Student: The target is a rhodanese-like domain-containing protein from Mesonia sp. K7.

Target sequence: MTVLSCANETSYKKVSPQEFEKIIAQEEVQLIDVRTPEEYKAGFIEGAENINFYEDFKSKIEKLDKSKPVAVYCKSGRRSEEAGFQMIGESGFTEVYDLDGGFLDWEEYQKSK

Starting minibinder: QTVEELAEELAKAIEEGYKKYGEPPSPYEYIKKLMEHRNDPKKLAVIFEAMRQVYSDEEIQKVIKYFGFFMAKAAAAAQ

Predicted structure:
């Protein structure tokens, strides 16, 4: 089975900063920063709502529209990977895009444009 | 791809992860492999063995849980 076939069978995708930028430009996409409030205050992707992965995450994401895309990120990708799994596997979300390399790689991408 | 070729691929990915990033492939990388080979028990066993080299039992249980969710979604989509 090819990589394309596997990607078509899942609702969770890890995407490059370039792909992530295109995705979050769409109005319906719900952009979530799952880092701590302190990390968020130090800098975040414009339009992101902060929902700390380690503090009531499962209950707080209930306010989101589960039928619409979610774009999720953390500092380096590990928190957002687990968040995406929980969204898809436990909370009924249908489409989640996870920023590969997190905010760190996002900042590098923005500087190199 | 044979089971031996898959085992070699997984071992190389572990080596490259440690060399490049100081850590093994993420749980998602293993979930992708499990989904790819979901109908081949011998290959599934090889993938689990690779995970056991680099993950705790707790981490493997999370992978199994989320693999199960992805399997259920794939089955629903095929209906």
């Amino acid at each position: 089975m090819t990589v394309l076939s596997c990607a078509n069978e899942t609702s969770y995708k890890k995407v490059s900063p370039q792909e992530f930028e295109k995705i979050i430009a769409q109005e319906e996409v719900q952009l979530i920063d799952v880092r701590t409030p302190e990390e968020y205050k130090a800098g975040f992707i414009e339009g992101a709502e902060n929902i700390n992965f380690y503090e009531d995450f499962k209950s707080k994401i209930e306010k989101l529209d589960k039928s619409k895309p979610v774009a999720v990120y953390c500092k380096s990708g590990r928190r957002s990977e687990e968040a995406g799994f929980q969204m898809i596997g436990e909370s009924g979300f249908t489409e989640v895009y996870d920023l590969d390399g997190g905010f760190l790689d996002w900042e590098e991408y923005q500087k190199s444009k | 791809q044979t089971v031996e070729e898959l085992a070699e691929e997984l071992a190389k990915a572990i080596e490259e992860g440690y060399k490049k990033y100081g850590e093994p492939p993420s749980p998602y990388e293993y979930i992708k492999k499990l989904m790819e080979h979901r109908n081949d028990p011998k290959k599934l066993a090889v993938i689990f063995e690779a995970m056991r080299q680099v993950y705790s039992d707790e981490e493997i249980q999370k992978v199994i849980k989320y693999f199960g969710f992805f399997m259920a979604k794939a089955a629903a989509a095929a209906q």

Tutor: Every structure and binding effect we discuss is computed, not measured.

Student: What do P24D and Y28F together do to complex formation?

Tutor: They are predicted to disfavour it. Binder P24, in a loop, only grazes target R78. Binder Y28, in helix 2, lies against target Y12, K14, E81 and F85 and hydrogen-bonds to the backbone of Y12. The mutant has no reliable pose. Phenylalanine lacks the hydroxyl, which may matter, but the two mutations cannot be separated.

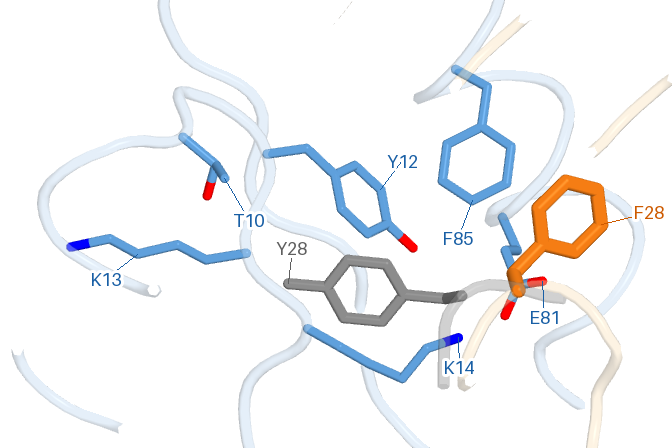
Y28F overlaid on the parent's pose near target Y12, K14, E81 and F85, with the old side chain gray, the new one orange and target residues blue. Here and below, any dashes link polar atoms that lie close in one sampled model; the description keeps to bonds found in a majority of the models.

Student: Does F70V undermine what the parent sequence does well?

Tutor: Yes, predicted binding weakens. Binder F70, in helix 4, rests on target T10, Y12 and F85, and with valine the docking becomes uncertain. A short, branched side chain probably cannot fill this aromatic patch.

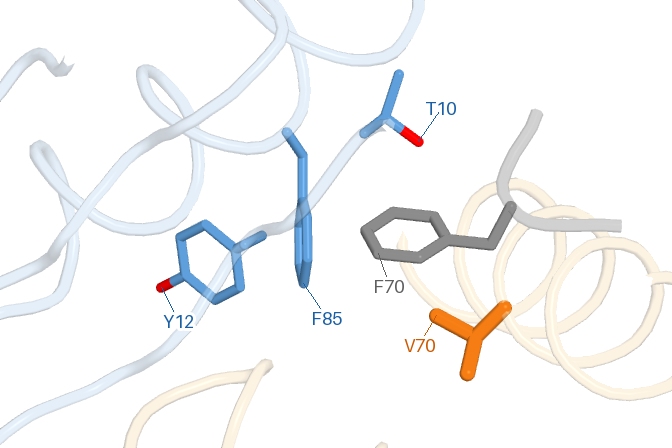
F70V beside target T10, Y12 and F85.

Student: True or false: P27N, F69H and K73D together change binding very little.

Tutor: False; it is predicted to deteriorate. Binder P27 brushes target E81 and F85, while F69 covers target G89 and E90, and K73 leans on target I88. The mutant cannot be placed with confidence. More polar replacements may suit these packing contacts poorly, but no single mutation can be blamed.

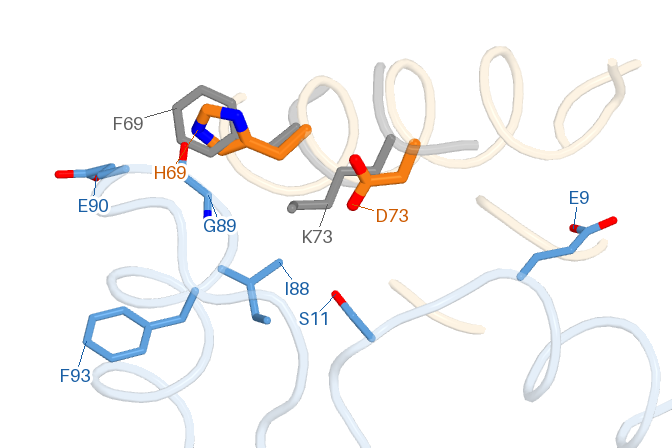
F69H and K73D overlaid on the parent's pose near target I88, G89 and E90.

Student: How does Y28Q alone affect complex formation?

Tutor: The complex is predicted to be disfavoured, and no dependable pose emerges. Glutamine can hydrogen-bond but has no ring to lay against target Y12 and F85, so polarity alone seems insufficient here.

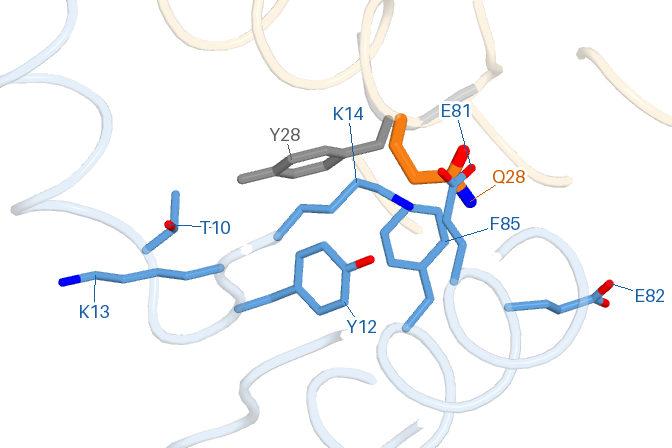
Y28Q overlaid on the parent's pose near target Y12, K14, E81 and F85.

Student: Does F69L undercut the parent sequence?

Tutor: No, it keeps pace in the predictions. Leucine still touches target G89, though it loses phenylalanine's contact with E90. Glycine leaves the target helix exposed, and either hydrophobic side chain can apparently cover it. The parent sequence stays.

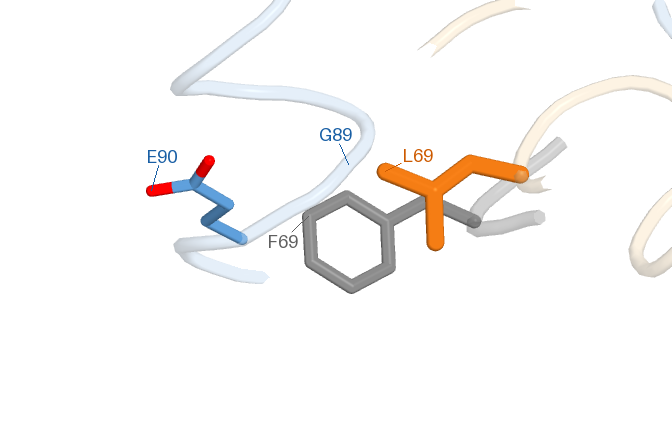
F69L beside target G89 and E90.

Student: True or false: P24G changes binding very little.

Tutor: True, as modelled. Glycine, like proline, only skims target R78, so the proline ring seems dispensable. The mutation is not kept.

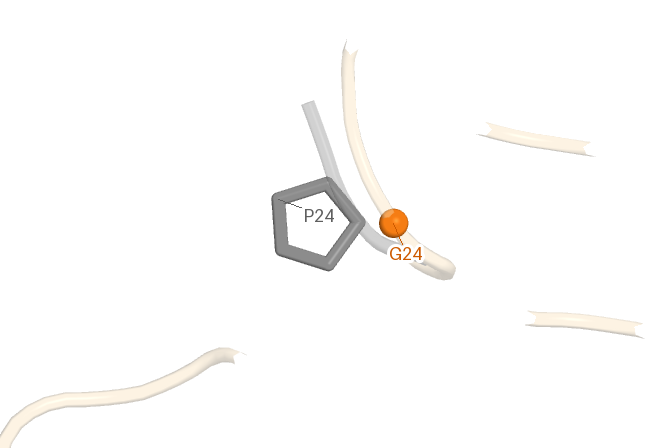
P24G, with no target residue close enough to draw.

Student: What is the outcome of G17S, S26G and F69I for complex formation?

Tutor: It is predicted to be favoured, and this mutant becomes the parent sequence. Binder position 17, in helix 1, makes no lasting target contact either way. S26G removes a loop hydrogen bond to target E81, and I69 touches only target G89. Elsewhere, binder Y21 now meets target S76 and G101, and binder E23 hydrogen-bonds to S76. The loop may settle differently, but no one mutation earns the credit.

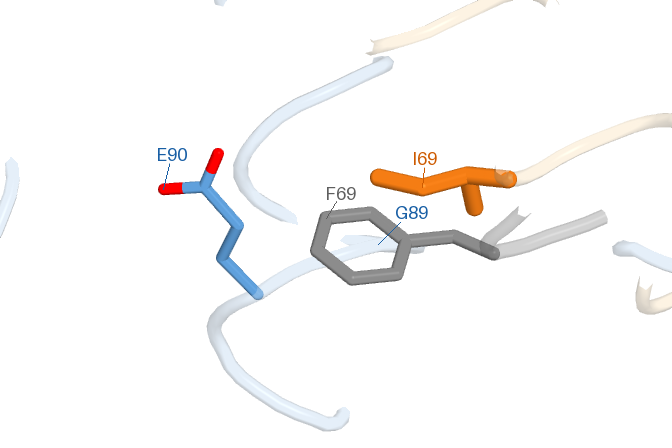
F69I beside target G89 and E90.

Student: Do E23K, Y28G and Y66K undermine the parent sequence?

Tutor: Yes, predicted binding falls sharply, and the pose is unresolved. Binder E23 bonds to target S76 and lies against R78, which could repel a lysine. Glycine strips away the Y28 ring, and binder Y66 loses the ring that covers target E82, F85 and Q86. Any of these could contribute.

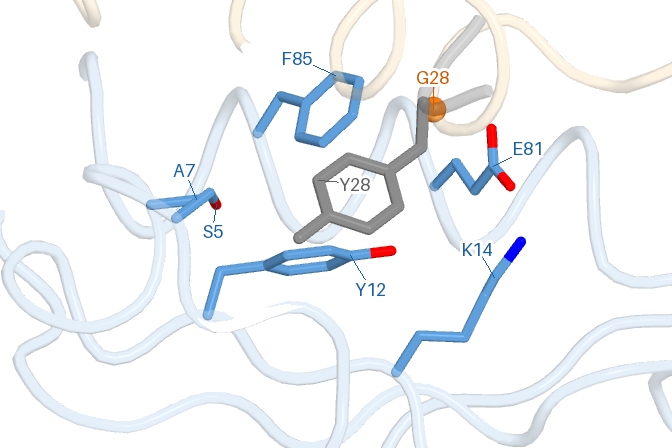
Y28G overlaid on the parent's pose near target Y12, K14, E81 and F85.

Student: True or false: E23D, P27V and F70V make little difference to binding.

Tutor: False; modelled binding worsens, with no trustworthy placement. Aspartate keeps the charge but may fall short of target S76, while P27 has only glancing contacts to lose. F70V, which shrinks the side chain on target F85, is already unfavourable alone and could suffice.

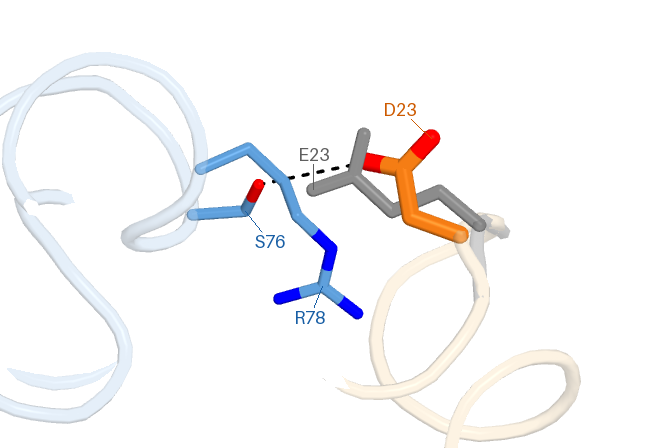
E23D beside target S76 and R78.

Student: What happens to complex formation with P24D and Y66F?

Tutor: It is predicted to be disfavoured, and the binder's position is uncertain. Phenylalanine keeps a ring for target F85 but offers no hydroxyl to nearby E82 or Q86. However, P24D, near target R78, appears in an earlier weaker mutant too, so the cause stays open.

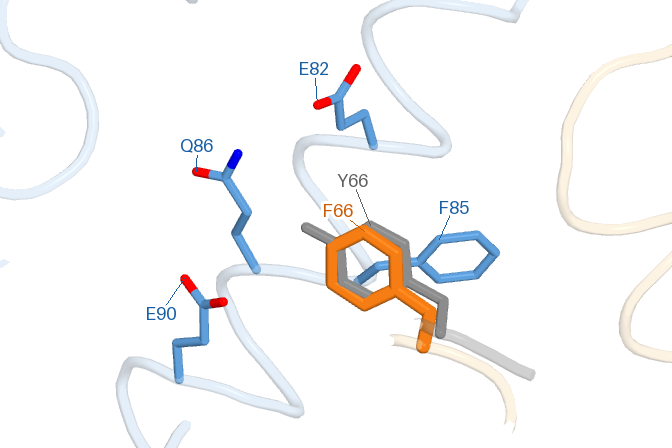
Y66F beside target E82, F85, Q86 and E90.

Student: Does P27K undermine the parent sequence?

Tutor: No, predicted binding holds about level. In place of proline's light contacts in helix 2, lysine's backbone hydrogen-bonds to target E81, and binder Y66 gains a hydrogen bond to target E90. These bring no clear benefit, so proline stays.

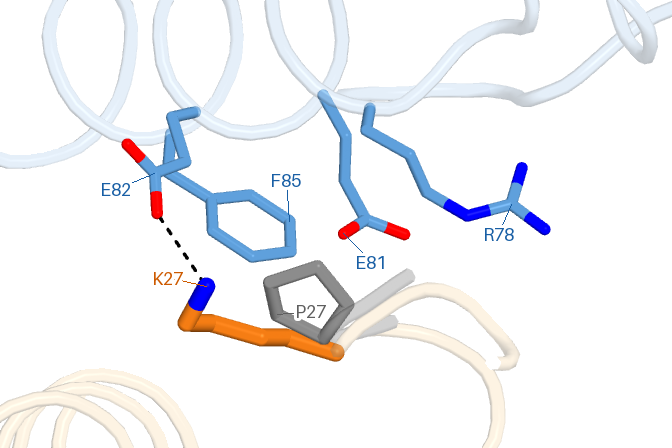
P27K beside target R78, E81, E82 and F85.

Student: True or false: E23D with Y66L leaves binding much the same.

Tutor: False; it is predicted to deteriorate greatly, leaving no convincing pose. Shortening binder E23 may break its bond to target S76, and leucine offers target E82, F85 and Q86 neither ring nor hydroxyl. Their separate effects are unknown.

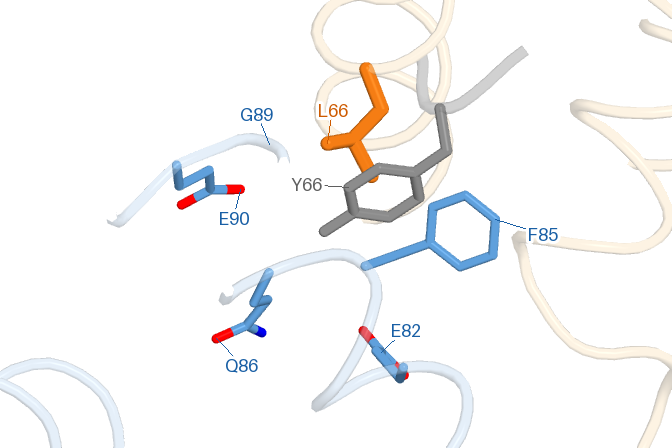
Y66L beside target E82, F85, Q86 and E90.

Student: How does complex formation respond to K20Q, Y21R and Y28L?

Tutor: It is predicted to be strongly disfavoured. Binder K20 forms a salt bridge with target D105, and Y21 hydrogen-bonds to D105 while resting on target S76 and G101. This mutant neutralises K20 and removes the rings at both 21 and 28, and its docking is unclear. Disturbing two patches at once may explain the size of the drop.

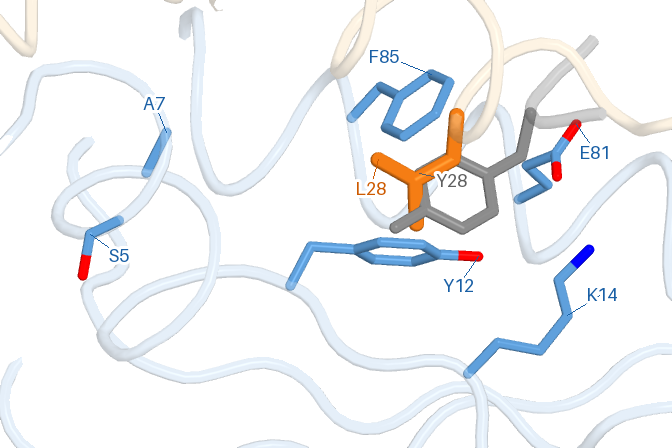
Y28L beside target Y12, K14, E81 and F85.

Student: Does F67E weaken what the parent sequence achieves?

Tutor: No, it is predicted to build on it, and is carried forward. Neither residue at this helix 4 position holds a steady target contact. Binder P27 now sits more closely on target E81 and F85, and binder Y55 meets target R78. The effect seems indirect, and the contacts do not reveal its cause.

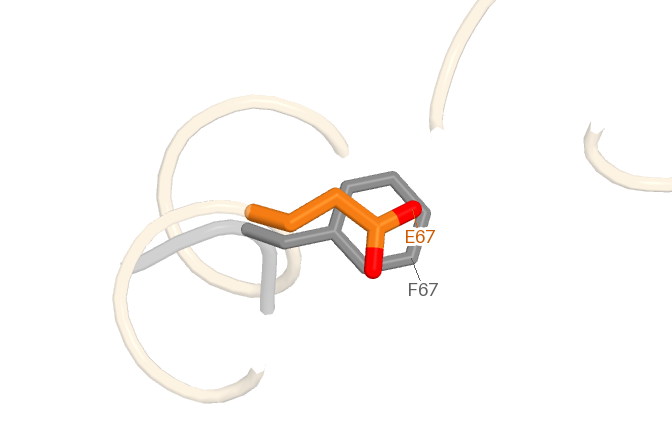
F67E, with no target residue near enough to show.

Student: True or false: I69Y changes binding very little.

Tutor: False; predicted binding improves greatly, making this the parent sequence. Isoleucine touches only target G89, whereas tyrosine spans F85, G89 and E90 and hydrogen-bonds to E90. Binder Y66 also gains hydrogen bonds to target E82 and Q86. Since phenylalanine and leucine perform alike here, the advantage plausibly comes from pairing a ring with a hydroxyl.

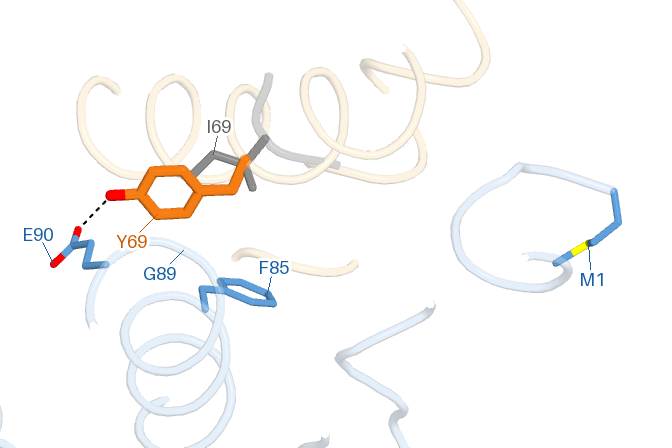
I69Y beside target F85, G89 and E90.

Student: What do G68E and K73S mean for complex formation?

Tutor: It is predicted to be favoured, and both are kept. Binder position 68 stays off the target, while S73 gives up lysine's hydrogen bond to target S11 for faint contacts with T10, S11 and I88. Binder F70 regains target T10, but binder P27 and Y69 slip off target F85, and Y21 off target L104. This exchange does not clearly explain the gain. Replacing glycine may steady helix 4, though neither mutation is tested alone.

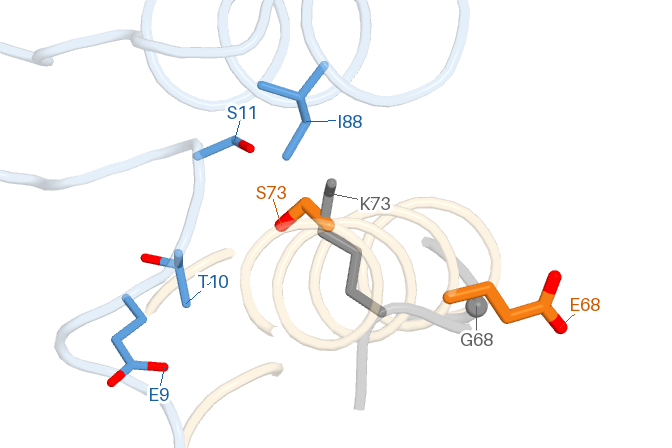
K73S and G68E, with target E9, T10, S11 and I88.

Student: Does P27K undermine the current parent sequence?

Tutor: Yes, predicted binding is far worse. Proline rests on target E81; lysine bonds to E81 through its backbone and forms a salt bridge with target E82. Binder S17 and P24 gain hydrogen bonds to target R78, but binder E59 loses its salt bridge to R78, and Y66 loses its packing and hydrogen bond with E82. Lysine probably competes with Y66 for E82. That would fit its earlier neutrality, when Y66 has no such bond to lose.

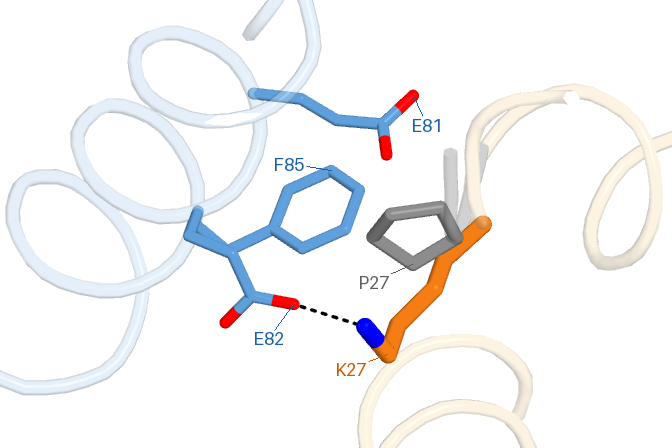
P27K beside target E81, E82 and F85.

Student: Which design is best overall?

Tutor: The one carrying G17S, S26G, F67E, G68E, F69Y and K73S. It has a confidently modelled interface and is predicted to bind far better than the starting design.

Final sequence: QTVEELAEELAKAIEESYKKYGEPPGPYEYIKKLMEHRNDPKKLAVIFEAMRQVYSDEEIQKVIKYEEYFMASAAAAAQ

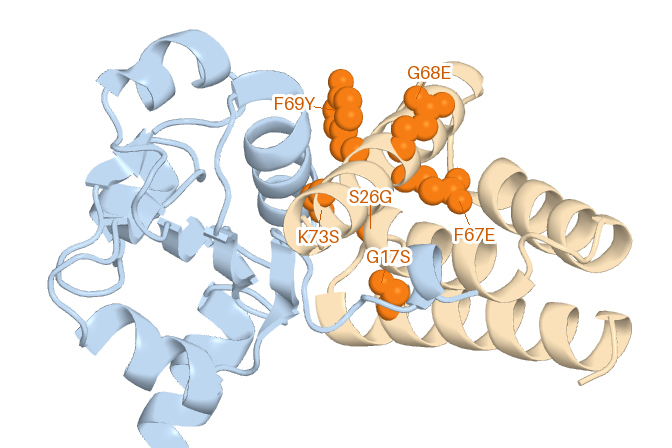
The final complex, with the target pale blue, the binder pale orange and side chains that differ from the start as orange spheres.

Student: What does this target want from a binder?

Tutor: The predictions favour aromatic side chains around target Y12 and F85, supplied by binder Y28 and F70, with I31 also against F85. They favour tyrosines along the target's helix: Y69 covers G89 and bonds to E90, while Y66 covers F85 and bonds to E82 and Q86. Single mutations support the choices at 28, 69 and 70 most directly.

Less firmly established are the surrounding contacts: binder K20 and Y21 with target D105, E23 with S76 and R78, E59 with R78, and K65 with E90. The predictions argue against shrinking the central rings, and against lysine at binder position 27 once Y66 bonds to target E82, since a new salt bridge can cost more than it adds.